# Shaping a minibinder against a lamprey B30.2/SPRY domain

The target, from a B30.2/SPRY domain-containing protein of Petromyzon marinus: CSPTLNPNSAHRQLQISADLSTVTWNQTAQPYSDHAERFEWWPIVLCFENFSSGDHYWEVDVTGSTTTKWSFALRKSCRVATTGRWTFNEVSWSLKKWDDYKAVHNETETKLTVRDAPKRVGVHVDWEAGVLSFYSADSMSLLHRVSSYKTGFLHPTFWLAGNTQGHLQTV

The starting minibinder, 67 residues long: METKEEKLRKMLKKNIPGITEEQIEEVIEAFKKSPDAAMRAILKVAKENGEDPRNLAPAFSQWIADN

Co-folded model of the target and the binder:
Amino acid sequence: CSPTLNPNSAHRQLQISADLSTVTWNQTAQPYSDHAERFEWWPIVLCFENFSSGDHYWEVDVTGSTTTKWSFALRKSCRVATTGRWTFNEVSWSLKKWDDYKAVHNETETKLTVRDAPKRVGVHVDWEAGVLSFYSADSMSLLHRVSSYKTGFLHPTFWLAGNTQGHLQTV
Amino acid sequence: METKEEKLRKMLKKNIPGITEEQIEEVIEAFKKSPDAAMRAILKVAKENGEDPRNLAPAFSQWIADN
Repeated sequence: CSPTLNPNSAHRQLQISADLSTVTWNQTAQPYSDHAERFEWWPIVLCFENFSSGDHYWEVDVTGSTTTKWSFALRKSCRVATTGRWTFNEVSWSLKKWDDYKAVHNETETKLTVRDAPKRVGVHVDWEAGVLSFYSADSMSLLHRVSSYKTGFLHPTFWLAGNTQGHLQTV
Repeated sequence: METKEEKLRKMLKKNIPGITEEQIEEVIEAFKKSPDAAMRAILKVAKENGEDPRNLAPAFSQWIADN
């Protein structure tokens, strides 16, 4: 089950492909119309999916972003906002790739040991258990696990930033 | 090595000509609370100095990505 990007939520620097699977960062703002769901401050896009039960697994192809700074997260969302909704806060659990790989929650970063940069990252949510796991999908080796998040609805989210063009693709 | 606060002060002075020390401290205090609070403060201060907030939001967003 592959998450579907919600173009009405996309920050104006994020270009969303027609099949809703690929987000590309562009320095030039896209000519999007105003929308109540649109992030206006941070280069974030939400997926349409809201997980509130069950077991979910999906992959993100990161080969198009080896030099781009990116993160993706599971985010608890109660409301749509047109302004701030900073992604490394207490209601989001992120895998972040800047110069290195880090897991981020509530502004706390955990540096991850990643020997070979993955081509795909796997994300597993066990909603009932409150467990979120990130994998290198190339080898299915565990990159990071979060236990006991206490959560309502979870949105997959993507952040792309930097002064270099790059993209992420849900698979 | 230069601290995040020192880097932020430089970014503010570069992007908001005429910014006062009081305005800089307002942004720094907001940044200690959250990036959302900092963005809100930056846009407010930019408007007070006659700068277009639409230019400042991307500048700060990029600064966050770089730092």

The target site was rich in tryptophan, with W41, W42, W86 and W98 in loops and W25 and W159 in strands. Binder helix 3 lay against target W41, W42 and W86, while helix 4 reached across to target K69 and A161. Every structure and binding effect described here was computed, not measured.

## Helix 4 and its contacts

The first change, D66N, replaced an aspartate that only grazed target K69. It was predicted to be neutral for binding, so the starting design remained the current lead. The asparagine brushed target K69 and N163, probably too lightly to matter.

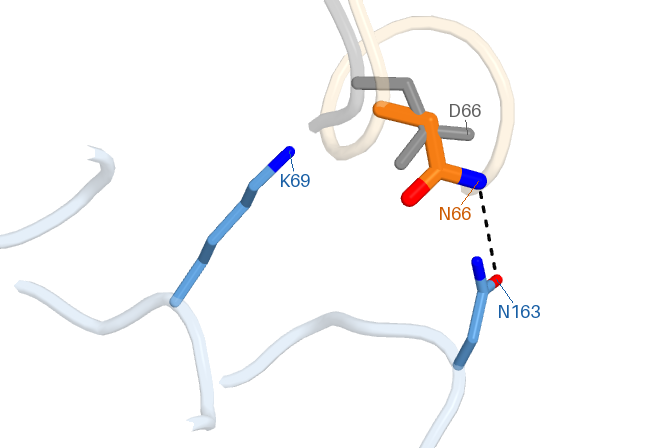
D66N beside target K69 and N163, with the old side chain gray, the new one orange and target residues blue. Only one of the repeated predictions is pictured each time, with dashes for its possible hydrogen bonds; a bond that most other predictions lack is treated as absent in the text.

P58R+S61T changed a proline with no steady target contact and a serine resting on target W42. This design ranked higher for predicted binding and became the current lead. R58 reached target Q13 and T61 touched target W42 and P43, although binder A65 left target A161. The longer arginine or threonine's extra methyl may have improved packing.

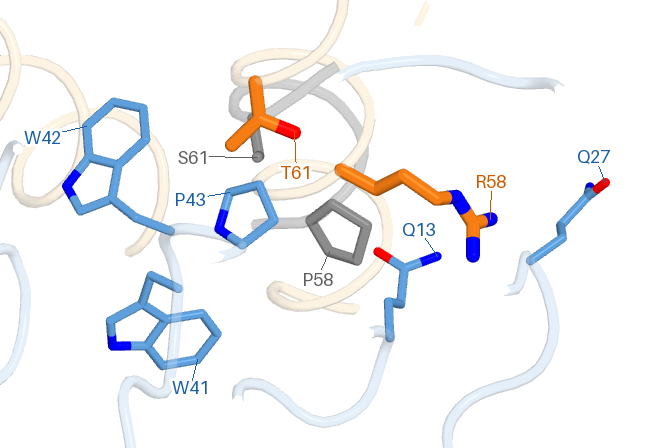
P58R+S61T with target Q13, W41, W42 and P43.

P53F+R58I+A65R replaced residues touching target W41, Q13 and, through the binder backbone, K69. Predicted engagement faded sharply. No reliable pose emerged, so contacts could not identify the cause.

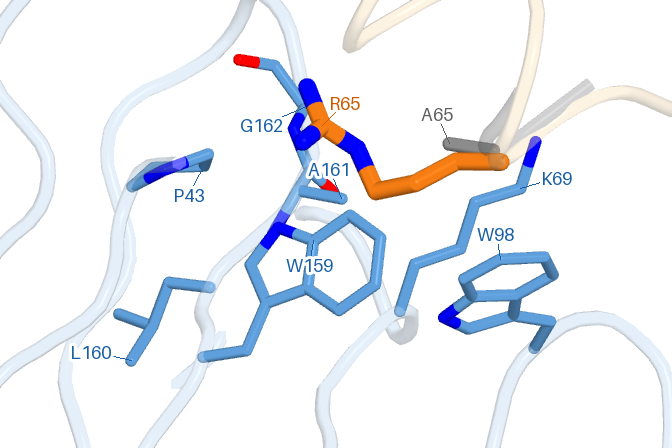
A65R laid onto the earlier pose, near target K69, W98, W159 and A161.

A65V changed only the alanine whose backbone hydrogen-bonded to target K69. The binder was expected to hold on more tightly, and this became the current lead. Valine kept that bond and packed against target A161 and G162, suggesting that a small branched group filled spare room. The pose shifted, and binder D66 traded a salt bridge with target K69 for a hydrogen bond to target N163.

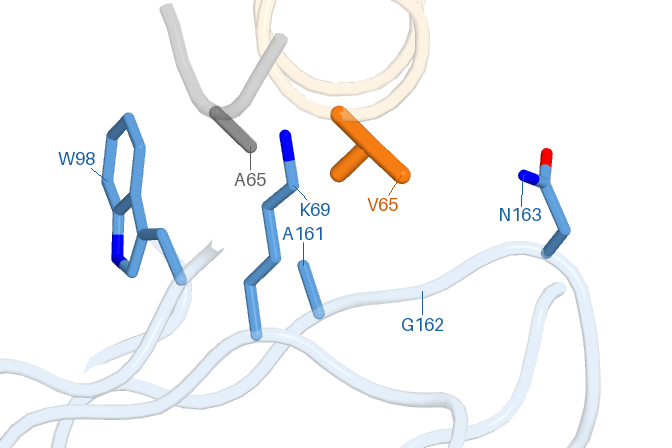
A65V among target K69, A161, G162 and N163.

## Around helix 3 and the binder's C-terminal end

In P35E+L43I+D66N, the old residues had contacted target W42 and W86, target W41, and target N163, respectively. The combination was a predicted improvement and became the current lead. E35 kept only target W42, I43 spanned target W41 and W86, and N66 retained its hydrogen bond. Binder Q62 gained one to the backbone of target G162. Isoleucine may have fitted the tryptophans better, but no single change could be credited.

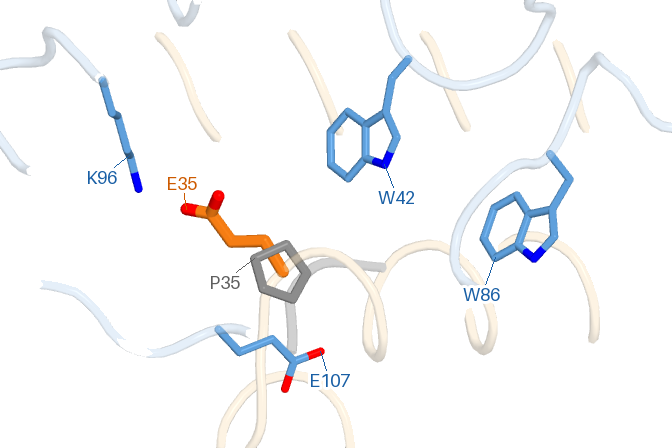
P35E with target W42, W86, K96 and E107.

S34D+N66K replaced a loop serine hydrogen-bonded to target E107 and the asparagine bonded to target N163. The design ranked far below the current lead for predicted binding. D34 merely skimmed target R85 and E107, and K66 found no steady partner. Losing these bonds, along with binder packing on target W86 and G162, may have contributed.

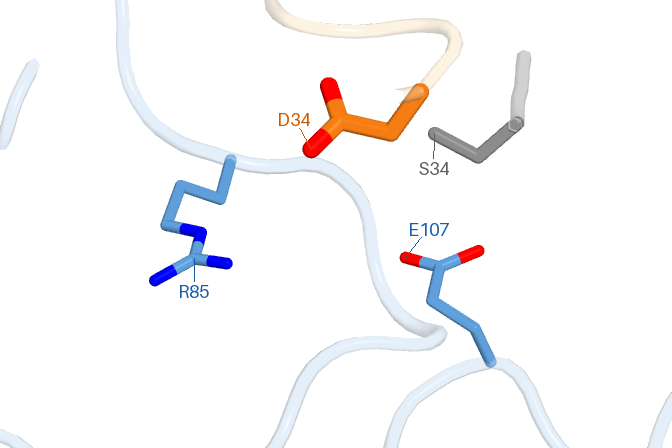
S34D near target R85 and E107.

V65K put lysine in place of the valine lying against target A161 and G162. Modelled engagement fell steeply, with no dependable pose. A long, charged side chain probably did not suit this close, nonpolar contact.

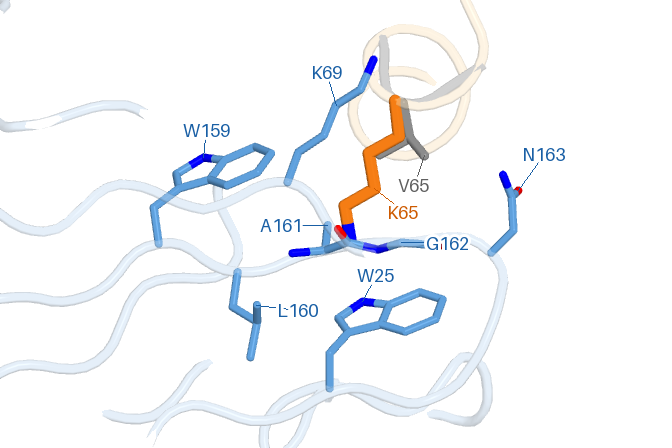
V65K laid onto the earlier pose, near target W25, K69, A161 and G162.

## Helix 1

K10E reversed a charge that had no lasting contact with the target. The binder was predicted to hold on about as tightly as the current lead, which was retained. Glutamate made no steady contact either, the likely reason for the indifference.

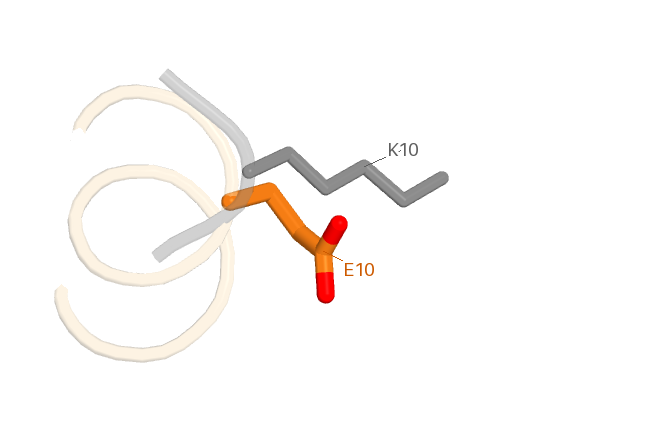
K10E, with no target residue close enough to draw.

## Facing the tryptophans

M39F+R40D+V65E altered a methionine touching target W41, W42 and W86, an arginine on target W86, and the valine on target A161 and G162. Together they were a large predicted setback and left no trustworthy pose. Charge at binder position 65 was again a suspect, though either helix 3 change could have contributed.

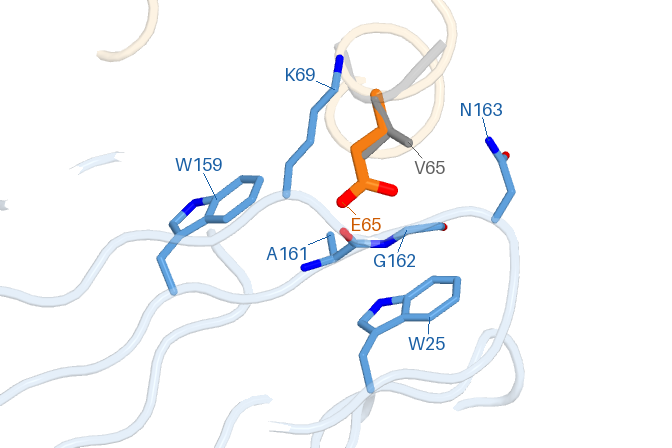
V65E laid onto the earlier pose, near target K69, W159, A161 and G162.

E35D+I64E changed residues resting on target W42 and W98, respectively. The design ranked about level for predicted binding and was not carried forward. D35 still met target W42, while E64 only brushed target W42 and W98. Hydrophobic packing at binder position 64 was apparently dispensable here.

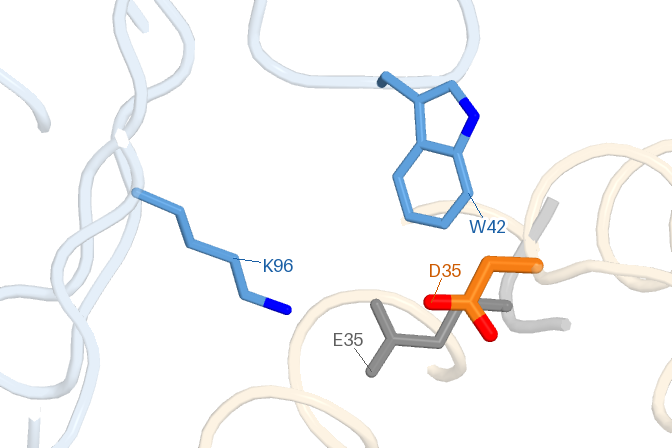
E35D beside target W42 and K96.

D36P+I43V+A57L replaced an aspartate hydrogen-bonded to target W42, an isoleucine on target W41 and W86, and an alanine on target W41. Computed engagement weakened greatly, and the binder could not be placed with confidence. Proline cannot make that side-chain bond, valine offers less surface and leucine needs more room, so any of them might have been responsible.

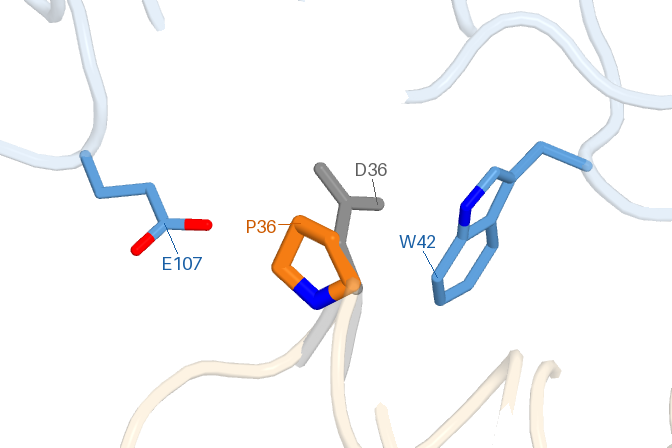
D36P laid onto the earlier pose, near target W42 and E107.

T61I+I64W enlarged a threonine on target P43 and W159 and the isoleucine on target W98. The binder was expected to hold on more loosely than the current lead. I61 touched target W42 and P43, and W64 spread across target W42, F88, W98 and W159. However, binder S34 left target E107 and binder M39 left target W86. The added bulk may have disturbed the fit despite making new contacts.

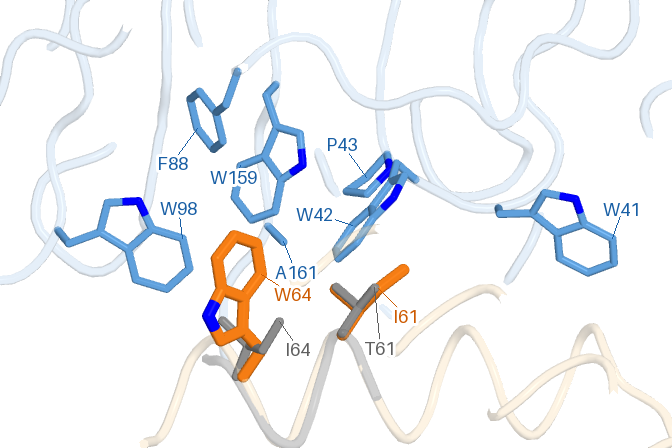
T61I+I64W among target W42, P43, F88, W98 and W159.

## Helix 2

I28V shortened a side chain with no steady target partner. The change was neutral for predicted binding and was not kept. Valine also stayed clear of the target. Binder S34 lost its bond to target E107 and binder M39 its contact with target W86, suggesting that those losses alone cost little.

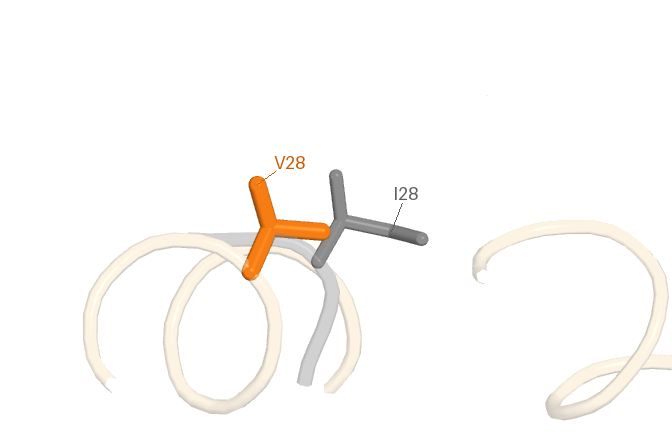
I28V, with no target residue within drawing range.

## Along helix 4, from target W41

P53F+R54E+V65I changed two residues lying on target W41, of which the arginine was also near target R12, and the valine on target A161 and G162. The design ranked far lower for predicted binding. F53 scarcely reached target W41, and E54 grazed target R85. I65 packed against target W25 and A161 without the backbone bond to target K69. Poorer packing on target W41 was one plausible cause among several.

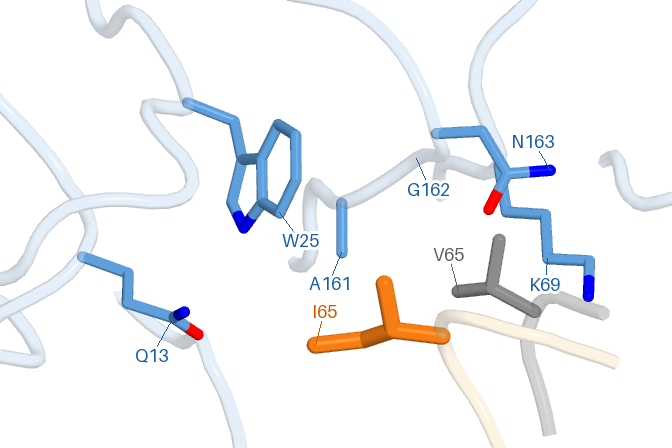
V65I with target W25, K69, A161 and G162.

A57P replaced the helix 4 alanine resting on target W41. Predicted engagement dropped markedly. Proline still touched that tryptophan, and although binder R40 moved from target W86 to W41, the contacts gave no clear explanation. Proline lacks a backbone amide hydrogen and may have distorted the helix.

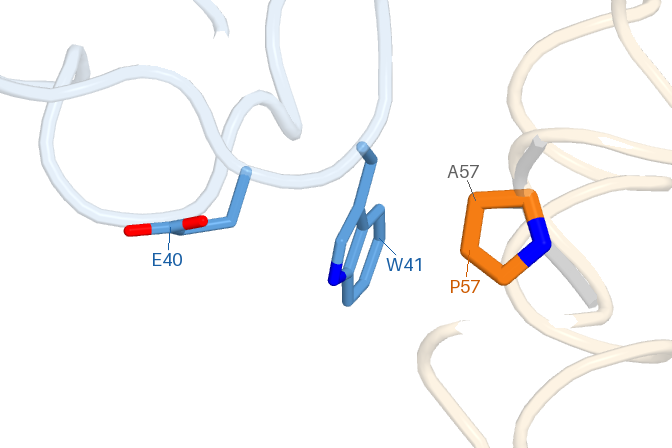
A57P beside target E40 and W41.

## Helix 3 and the loop before it

E35M+R40E+I64V changed residues touching target W42, W86 and W98, respectively. The modelled hold was about as tight as that of the current lead, which stayed. M35 packed against target W42 and W86 and made a backbone bond to target E107. E40 had no steady contact, and V64 kept target W98. Gains and losses may have cancelled.

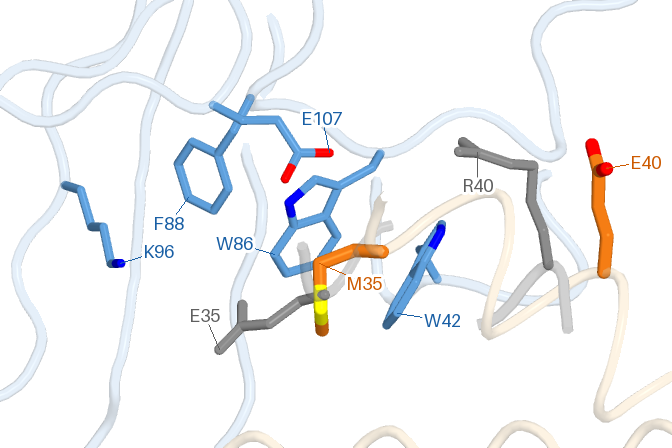
E35M+R40E with target W42, W86 and E107.

M39Y replaced the methionine nestled among target W41, W42 and W86. On its own it was a large setback for predicted binding, and no reliable pose was found. A flexible methionine probably fitted among these rings where a rigid, hydroxyl-bearing tyrosine could not.

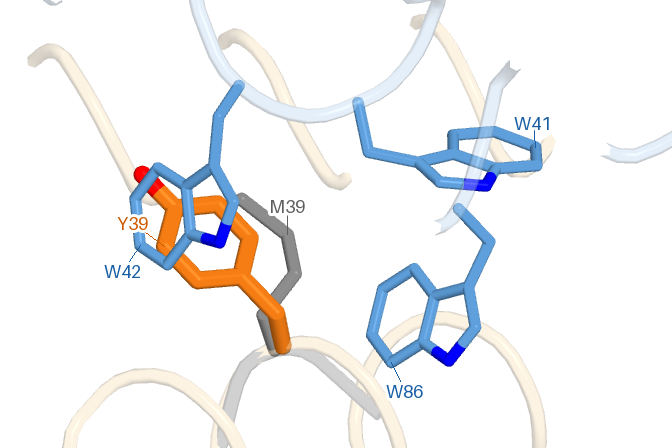
M39Y laid onto the earlier pose, among target W41, W42 and W86.

S34D alone replaced the serine bonded to target E107. It ranked about equally for predicted binding and was not adopted. The aspartate sat near the like charge of target E107 at little apparent cost. The earlier fall with S34D+N66K therefore pointed to N66K, or to the pairing.

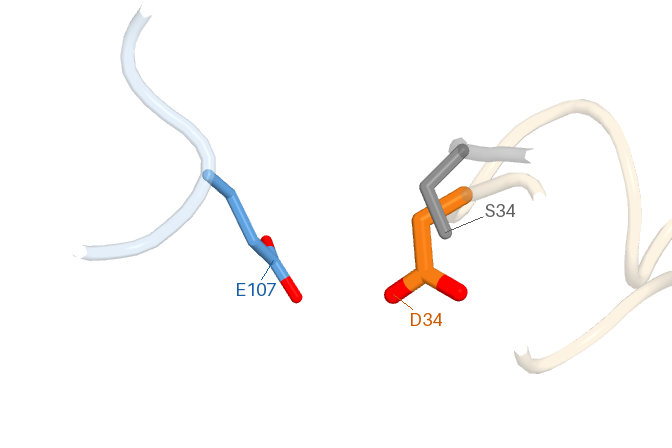
S34D beside target E107.

## What the target wants from a binder

The best design carried P35E+L43I+P58R+S61T+A65V+D66N. It ranked far above the start for predicted binding, and its interface was modelled with confidence.

Its sequence: METKEEKLRKMLKKNIPGITEEQIEEVIEAFKKSEDAAMRAIIKVAKENGEDPRNLARAFTQWIVNN

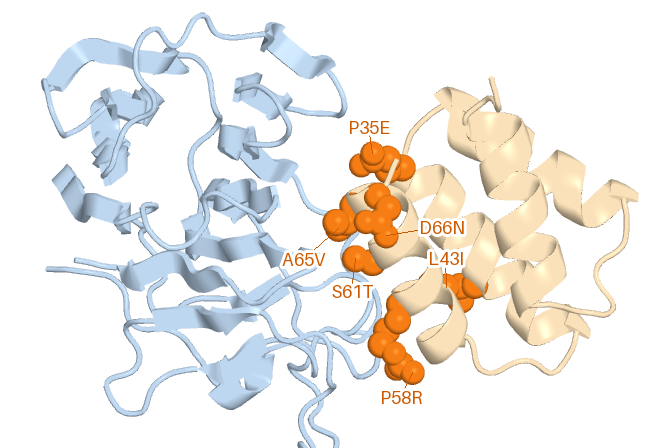
The final complex, with the target pale blue, the binder pale orange and side chains that differ from the start as orange spheres.

The predictions favored moderately sized side chains fitted against the target's tryptophans. On binder helix 3, that meant flexible M39 among target W41, W42 and W86, aliphatic I43 alongside, and D36 hydrogen-bonded to target W42. On helix 4, compact P53 and A57 lay on target W41, F60 on target W42 and T61 on target P43 and W159, while R58 reached target Q13. The only gain traced to a single change was valine at binder position 65, against target A161 and G162. Beside it, asparagine or aspartate at 66 could hydrogen-bond to target N163.

The predictions disfavored tyrosine at binder position 39, proline at 57 and lysine at 65. With less certainty, because the changes came in groups, they also disfavored other charges at 65, lysine at 66, phenylalanine at 39 or 53, and enlarging 61 and 64 together. Binder positions 10, 28, 34 and 35 tolerated some substitution, and 64 accepted valine or glutamate in the combinations tried.